Substitutions in a nanobody designed against a Bacteroidota four helix bundle protein

Target, a four helix bundle protein from Bacteroidota: MINFENNPLLQKTVQFSLDIIEYCELLDEKRKFVISNQLLRSATSIGANAFEAQNPHSRKDFINKIKIAAKEVEETKYWLFLCKHATSYPFNDKLELQITEIGKIIYKILSTSLSKDNPNNI

Starting nanobody, numbered sequentially along its chain: EVQLVESGGGLVQPGGSLTLSCAASGSTFSFLSFAWYRQAPGKKRELVAGIFYGGKPLYMDSVKGRFTISRDNAKNSVYLQMNSLRAEDTAVYYCAAPLAGPEFLFYWGQGTLVTVSS

In silico complex, binder last:
């Protein structure tokens, strides 16, 4: 069972996903469907992989789920970057703060996990 | 220190071609995505094209079919092949990339001027 109440990463990724859904609804109202769809997928996948990492098959599986979440953080940062600097796009600065907070947690977990063991060393 | 350095700008006639390059330098290159922006005199900076690792390139409608963005991860470089250039493409072109990692930080190049004129 996942202990959501004591897991800041899960709490922050759920809240971020909800705020992204609302933002993507705004992008859809502005007919920005391509970026809206890409942003929604990448942003919500951060949380999905974080949740899967709570019950890993192995340490290698845990590290892999966190690596995937980190890649989704980078893709999400990219879509938000494009929205921020595109002339006709509304932008929500809260989302920038949220992805930064989530990224700090994920990269700290990844750094700690990799420094203890190289997944390829046996 | 991470730096983005554009090159390849110049004067070209309408219908001509140019290739812009953007080289990322520094000991810790980890850019997963790049974008090209441009800023014409008196106008806001606008997105031209973008590329994310493992994803399809993205092009704004004004350049789709004429411009091609590509990357060479071994050289830490991104390119913009510009064909069928028009006067409206005259601008300073900027390479930009979000830094991989926890921060929402972007690096911008100094820009390279492309002039399309008879």
């Amino acid at each position: 069972m996942i202990n959501f109440e004591n897991n800041p990463l899960l709490q922050k990724t759920v809240q971020f996903s909800l705020d992204i859904i609302e933002y993507c609804e705004l992008l859809d109202e502005k007919r920005k469907f391509v970026i809206s769809n890409q942003l929604l997928r990448s942003a919500t996948s951060i949380g999905a992989n974080a949740f899967e990492a709570q019950n890993p098959h192995s340490r290698k599986d845990f590290i892999n789920k966190i690596k995937i979440a980190a890649k989704e953080v980078e893709e999400t940062k990219y879509w938000l970057f494009l929205c921020k600097h595109a002339t006709s796009y509304p932008f929500n600065d809260k989302l920038e703060l949220q992805i930064t907070e989530i990224g700090k947690i994920i990269y700290k977990i990844l750094s700690t996990s990799l420094s203890k063991d190289n997944p390829n060393n046996i | 220190e991470v730096q983005l350095v554009e090159s390849g700008g110049g004067l070209v006639q309408p219908g001509g071609s140019l290739t812009l390059s953007c080289a990322a330098s520094g000991s810790t290159f980890s850019f997963l995505s790049f974008a090209w922006y441009r800023q014409a005199p008196g106008k806001k900076r606008e997105l031209v094209a973008g590329i994310f690792y493992g994803g399809k390139p993205l092009y704004m409608d004004s350049v789709k079919g004429r411009f091609t963005i590509s990357r060479d991860n071994a050289k830490n470089s991104v390119y913009l092949q510009m064909n069928s250039l028009r006067a409206e493409d005259t601008a300073v072109y900027y390479c930009a990339a979000p830094l991989a990692g926890p921060e929402f930080l972007f690096y911008w190049g100094q820009g390279t001027l492309v002039t399309v004129s008879s």

All structures and effects on binding were predicted by computation, and none was measured.

The substitution G101W, in the nanobody's CDR3, was predicted to impair binding. The glycine backbone had hydrogen-bonded to target E74 and K77, whereas the tryptophan variant could not be placed reliably, perhaps because so large a ring did not fit there. The starting design remained the baseline.

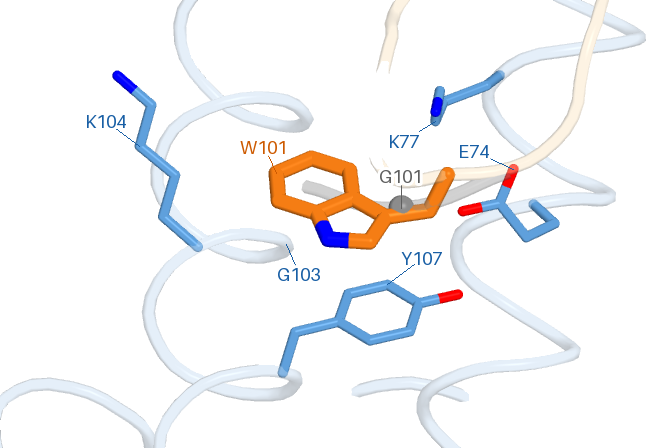
G101W with target E74, K77, K104 and Y107, showing the old residue in gray, the new in orange and the target's in blue. Throughout, dashed lines are the polar contacts of just the one model drawn; the description keeps to bonds found in a majority of the models.

G50S in CDR2, combined with E103D in CDR3, underperformed in silico. G50 had grazed target Y78, and the E103 backbone had hydrogen-bonded to target K77. The variant's binding mode was uncertain, and the effects of the two substitutions could not be separated.

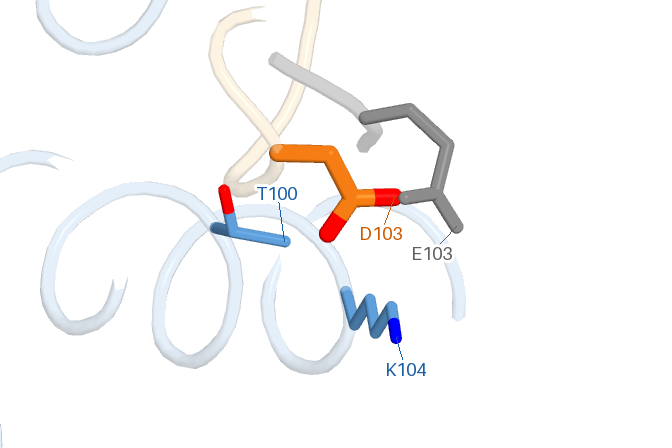
E103D overlaid on the baseline pose, with target T100 and K104.

L99H in CDR3 left the prediction about the same and was not retained. The leucine's backbone hydrogen bond to target K77 gave way to marginal contact with target E74 and K77, suggesting that this bond was dispensable.

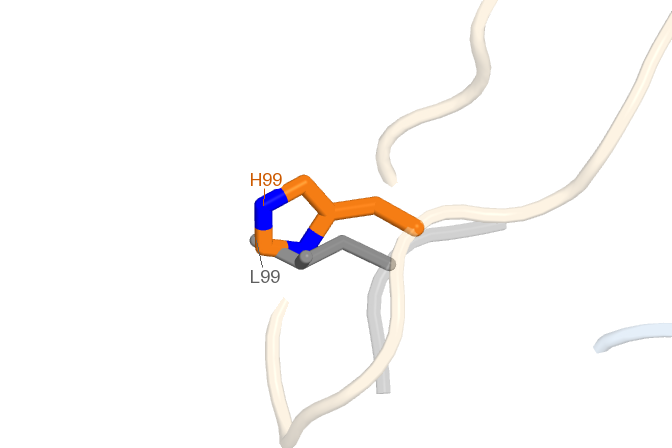
L99H, with no target residue near enough to be drawn.

T28D in CDR1 and F52L in CDR2 together came out ahead in the prediction and formed the new baseline. Position 28 had no persistent target contact before or after. F52 had rested against target E75 and Y78, while leucine lay against Y78 and W79. A smaller aliphatic side chain may suit this aromatic patch, although neither substitution was tested alone.

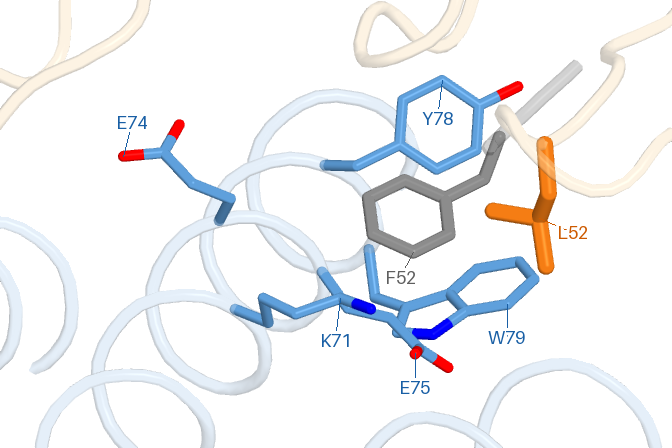
F52L with target E75, Y78 and W79.

I51V in CDR2 underperformed the new baseline in silico. The I51 backbone had hydrogen-bonded to target Y78, which valine only brushed. Shortening the side chain may have shifted the main chain away from that bond.

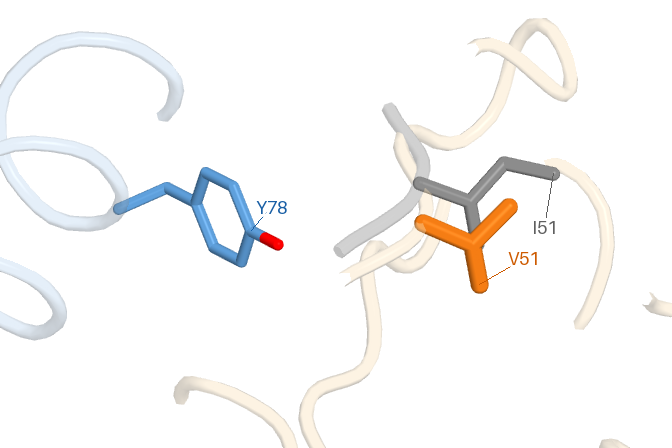
I51V beside target Y78.

Pairing A35S in CDR1 with L52Y was predicted to impair binding severely. A35 had lightly touched target Y78 and L82, and L52 had packed against target Y78 and W79, but the variant gave no dependable complex. Either added polarity at 35 or added bulk at 52 could have disturbed this largely hydrophobic surface.

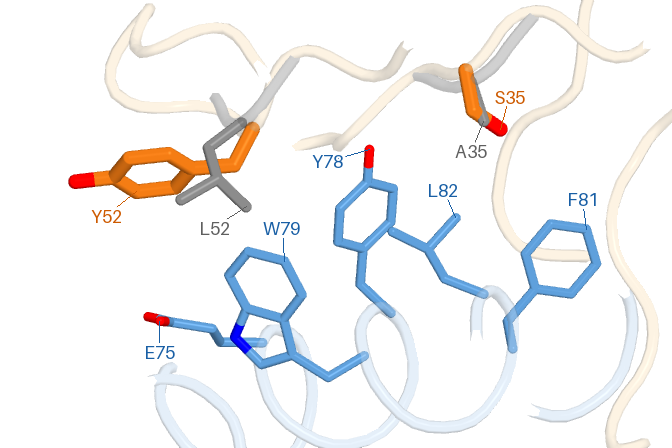
L52Y and A35S overlaid on the baseline pose, with target E75, Y78, W79, F81 and L82.

P98L in CDR3 outperformed the baseline in silico by a wide margin and was carried forward. Proline had made no lasting target contact, whereas leucine packed against target K77, Y78 and F81, probably filling unused hydrophobic space. In the nanobody framework, Y37 gained a hydrogen bond to the backbone of target L82 and packing with target A86, and R45 bonded to the backbone of target H85. Nanobody Y37 and P102 lost their packing with target F81 and G103, respectively, and L99 lost its backbone bond to target K77.

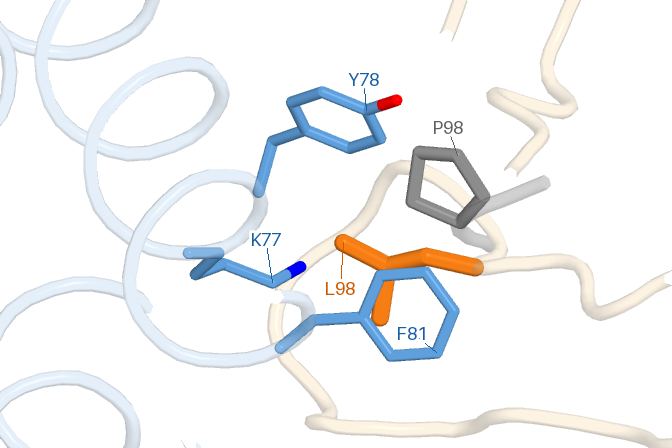
P98L with target K77, Y78 and F81.

L52I with Y53F, both in CDR2, made little difference to predicted binding and was not kept. Isoleucine preserved the contact with target Y78 and added E75, while either ring at 53 lay against target E74. Nanobody K56 lost its hydrogen bond to target Q38 at no evident net cost.

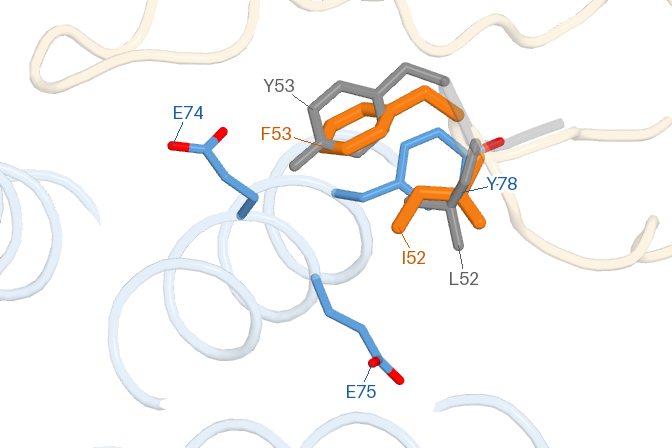
L52I and Y53F with target E74, E75 and Y78.

G50I together with F106I, in CDR3, came out far behind in the prediction. G50 had been in faint contact with target Y78, and F106 had covered target F81, K84 and H85. No reliable arrangement emerged for the variant, so crowding at 50 and loss of the ring at 106 were both possible causes.

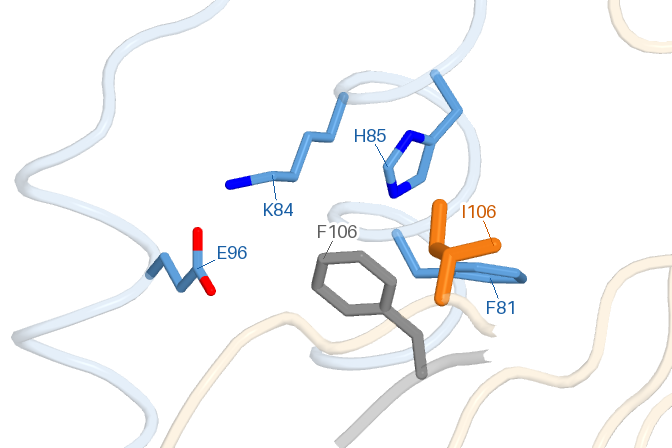
F106I overlaid on the baseline pose, with target F81, K84, H85 and E96.

G101Y was predicted to impair binding greatly. Tyrosine packed against target Y107, but the backbone hydrogen bonds to target E74 and K77 disappeared. Nanobody P102 lost its own contact with Y107, and E103 lost both its backbone bond to target K77 and its salt bridge to target K104. As with tryptophan, a large ring seemed incompatible with the seating of this loop.

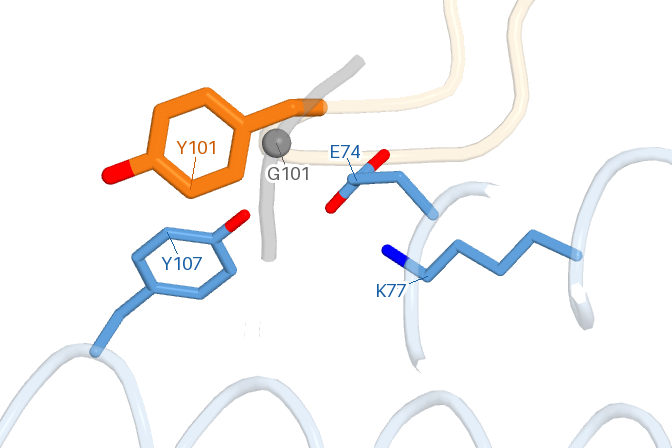
G101Y with target E74, K77 and Y107.

E103Y came out level with the baseline in the prediction and was not adopted. The backbone bond to target K77 persisted, and packing against target K104 replaced the salt bridge, which suggested that a negative charge was not essential here.

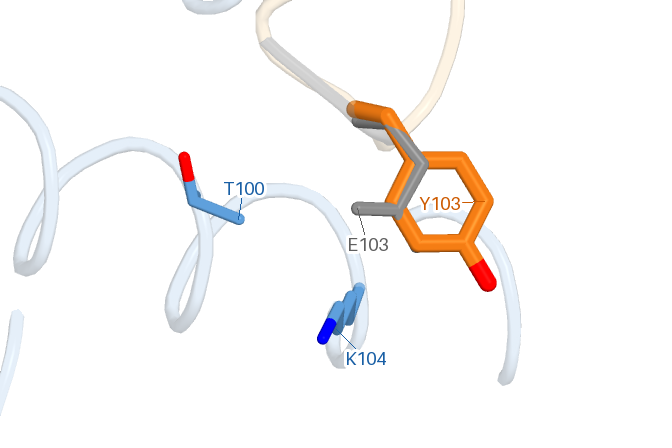
E103Y with target T100 and K104.

G101A roughly matched the baseline in silico, and glycine was retained. Alanine kept the backbone bond to target K77 but not to E74. Nanobody L47 and M60 gained packing with target I35, and K56 approached the similarly charged target R41. The E103 salt bridge was lost, as were the contacts of F104 with target F81 and F106 with target K84. Position 101 thus appeared to tolerate a methyl group.

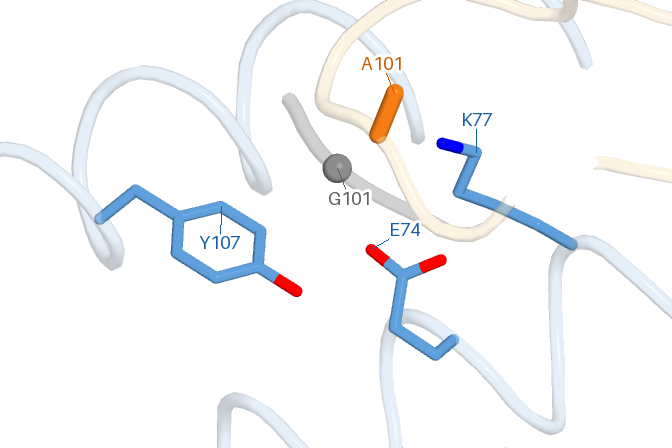
G101A with target E74, K77 and Y107.

F106E was predicted to improve binding and entered the baseline. Glutamate still packed against target F81 and H85, replaced the packing against target K84 with a salt bridge, and hydrogen-bonded to H85. These polar interactions apparently outweighed the nearby negative charge of target E96 and the lost contact between nanobody F104 and target L80.

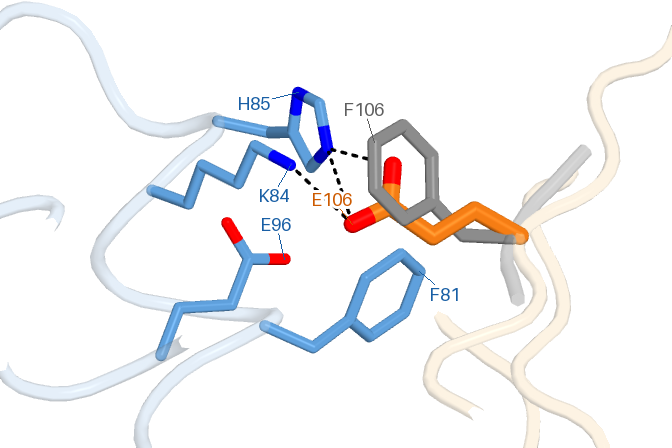
F106E with target F81, K84, H85 and E96.

K56T in CDR2 had no clear effect on predicted binding and was set aside. Lysine had formed a hydrogen bond to target Q38 and a salt bridge to target E75, while threonine made no consistent contact. The contacts did not explain why this loss was tolerated.

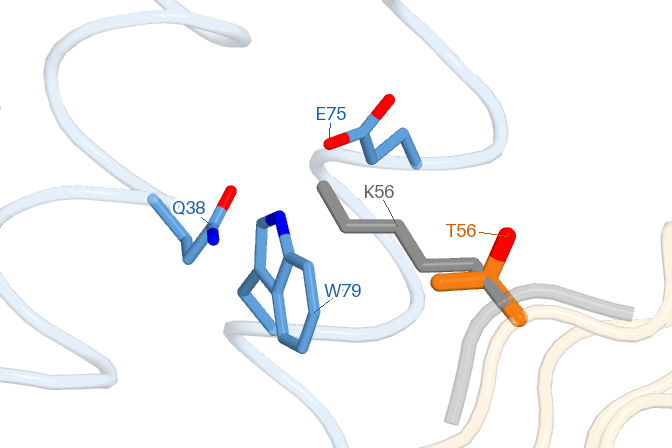
K56T with target Q38, E75 and W79.

A97D in CDR3 strongly underperformed in silico. Alanine had only just reached target F81, and the aspartate variant could not be positioned with confidence. Burying a charge beside that nonpolar ring was a plausible cause.

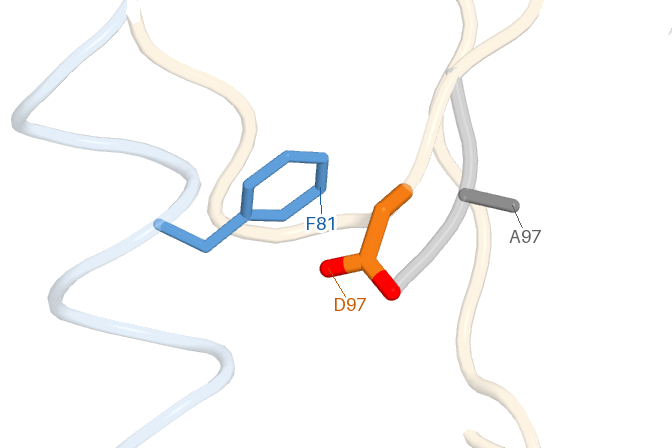
A97D overlaid on the baseline pose, with target F81.

With L98G, the design fell far behind in the prediction. Leucine's packing against target K77, Y78 and F81 shrank to a glancing contact with F81. Elsewhere, nanobody L47 gained contact with target I35, and K56 moved near the positive target R41. Since both glycine and proline fared much worse than leucine, the earlier gain probably came from the leucine side chain and not merely from removing proline.

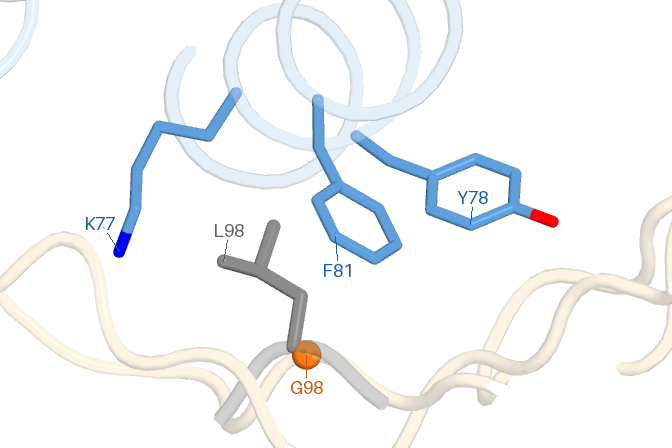
L98G with target K77, Y78 and F81.

E106M was predicted to impair binding. Methionine maintained the packing against target F81 and H85 and removed the like charge near target E96, but gave up the salt bridge to K84 and the hydrogen bond to H85. This supported the inference that glutamate's advantage lay in its polar contacts.

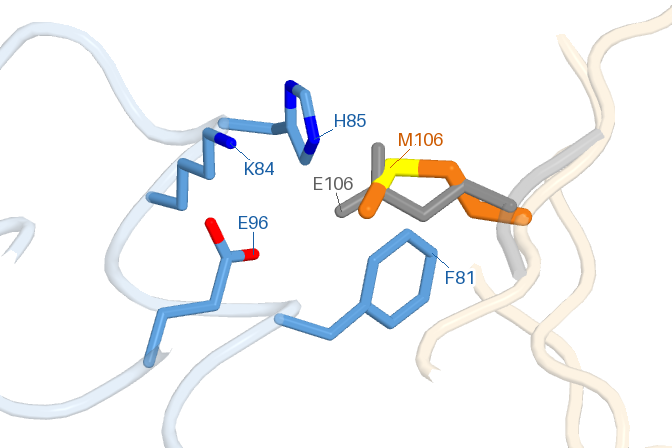
E106M with target F81, K84, H85 and E96.

G50V came out far behind the baseline in the prediction. Where glycine had scarcely met target Y78, valine packed against Y78, W79 and L82, while nanobody L58 lost contact with target I35. The added side chain may have wedged the surfaces apart. Every variant replacing G50 underperformed, although only this one isolated the position.

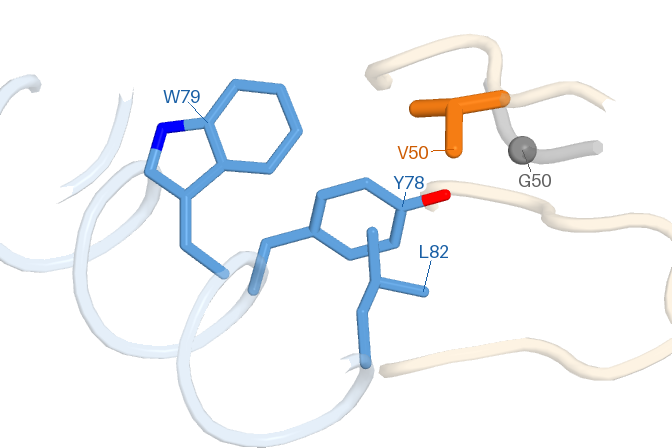
G50V with target Y78, W79 and L82.

The best design overall carried T28D, F52L, P98L and F106E. It far outperformed the starting nanobody in silico, and its interface was modelled with confidence.

Final sequence: EVQLVESGGGLVQPGGSLTLSCAASGSDFSFLSFAWYRQAPGKKRELVAGILYGGKPLYMDSVKGRFTISRDNAKNSVYLQMNSLRAEDTAVYYCAALLAGPEFLEYWGQGTLVTVSS

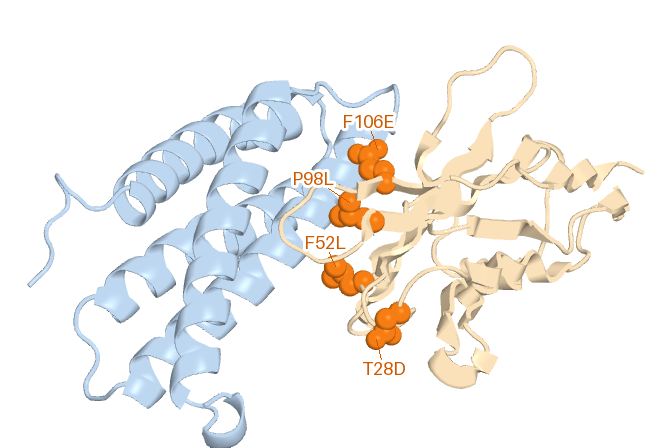
The final complex, with the target in pale blue, the nanobody in pale orange and side chains differing from the start as orange spheres.

Overall, the predictions favored a binder that covered the target's helical face from E74 to H85, with aliphatic packing at its aromatic center and a charged partner for target K84. The clearest preferences were leucine at nanobody position 98, against target K77, Y78 and F81, and glutamate at 106, beside target K84 and H85. Leucine or isoleucine appeared to suit position 52, though only paired substitutions supported this. Isoleucine at 51 and a small residue at 101 preserved backbone hydrogen bonds to the target. Nanobody Y37, R45, L58 and F104 also contributed contacts but were never varied, while positions 56, 99 and 103 each tolerated a replacement. The predictions disfavored replacing glycine at 50, placing a large ring at 101, introducing aspartate at 97 and removing the side chain at 98.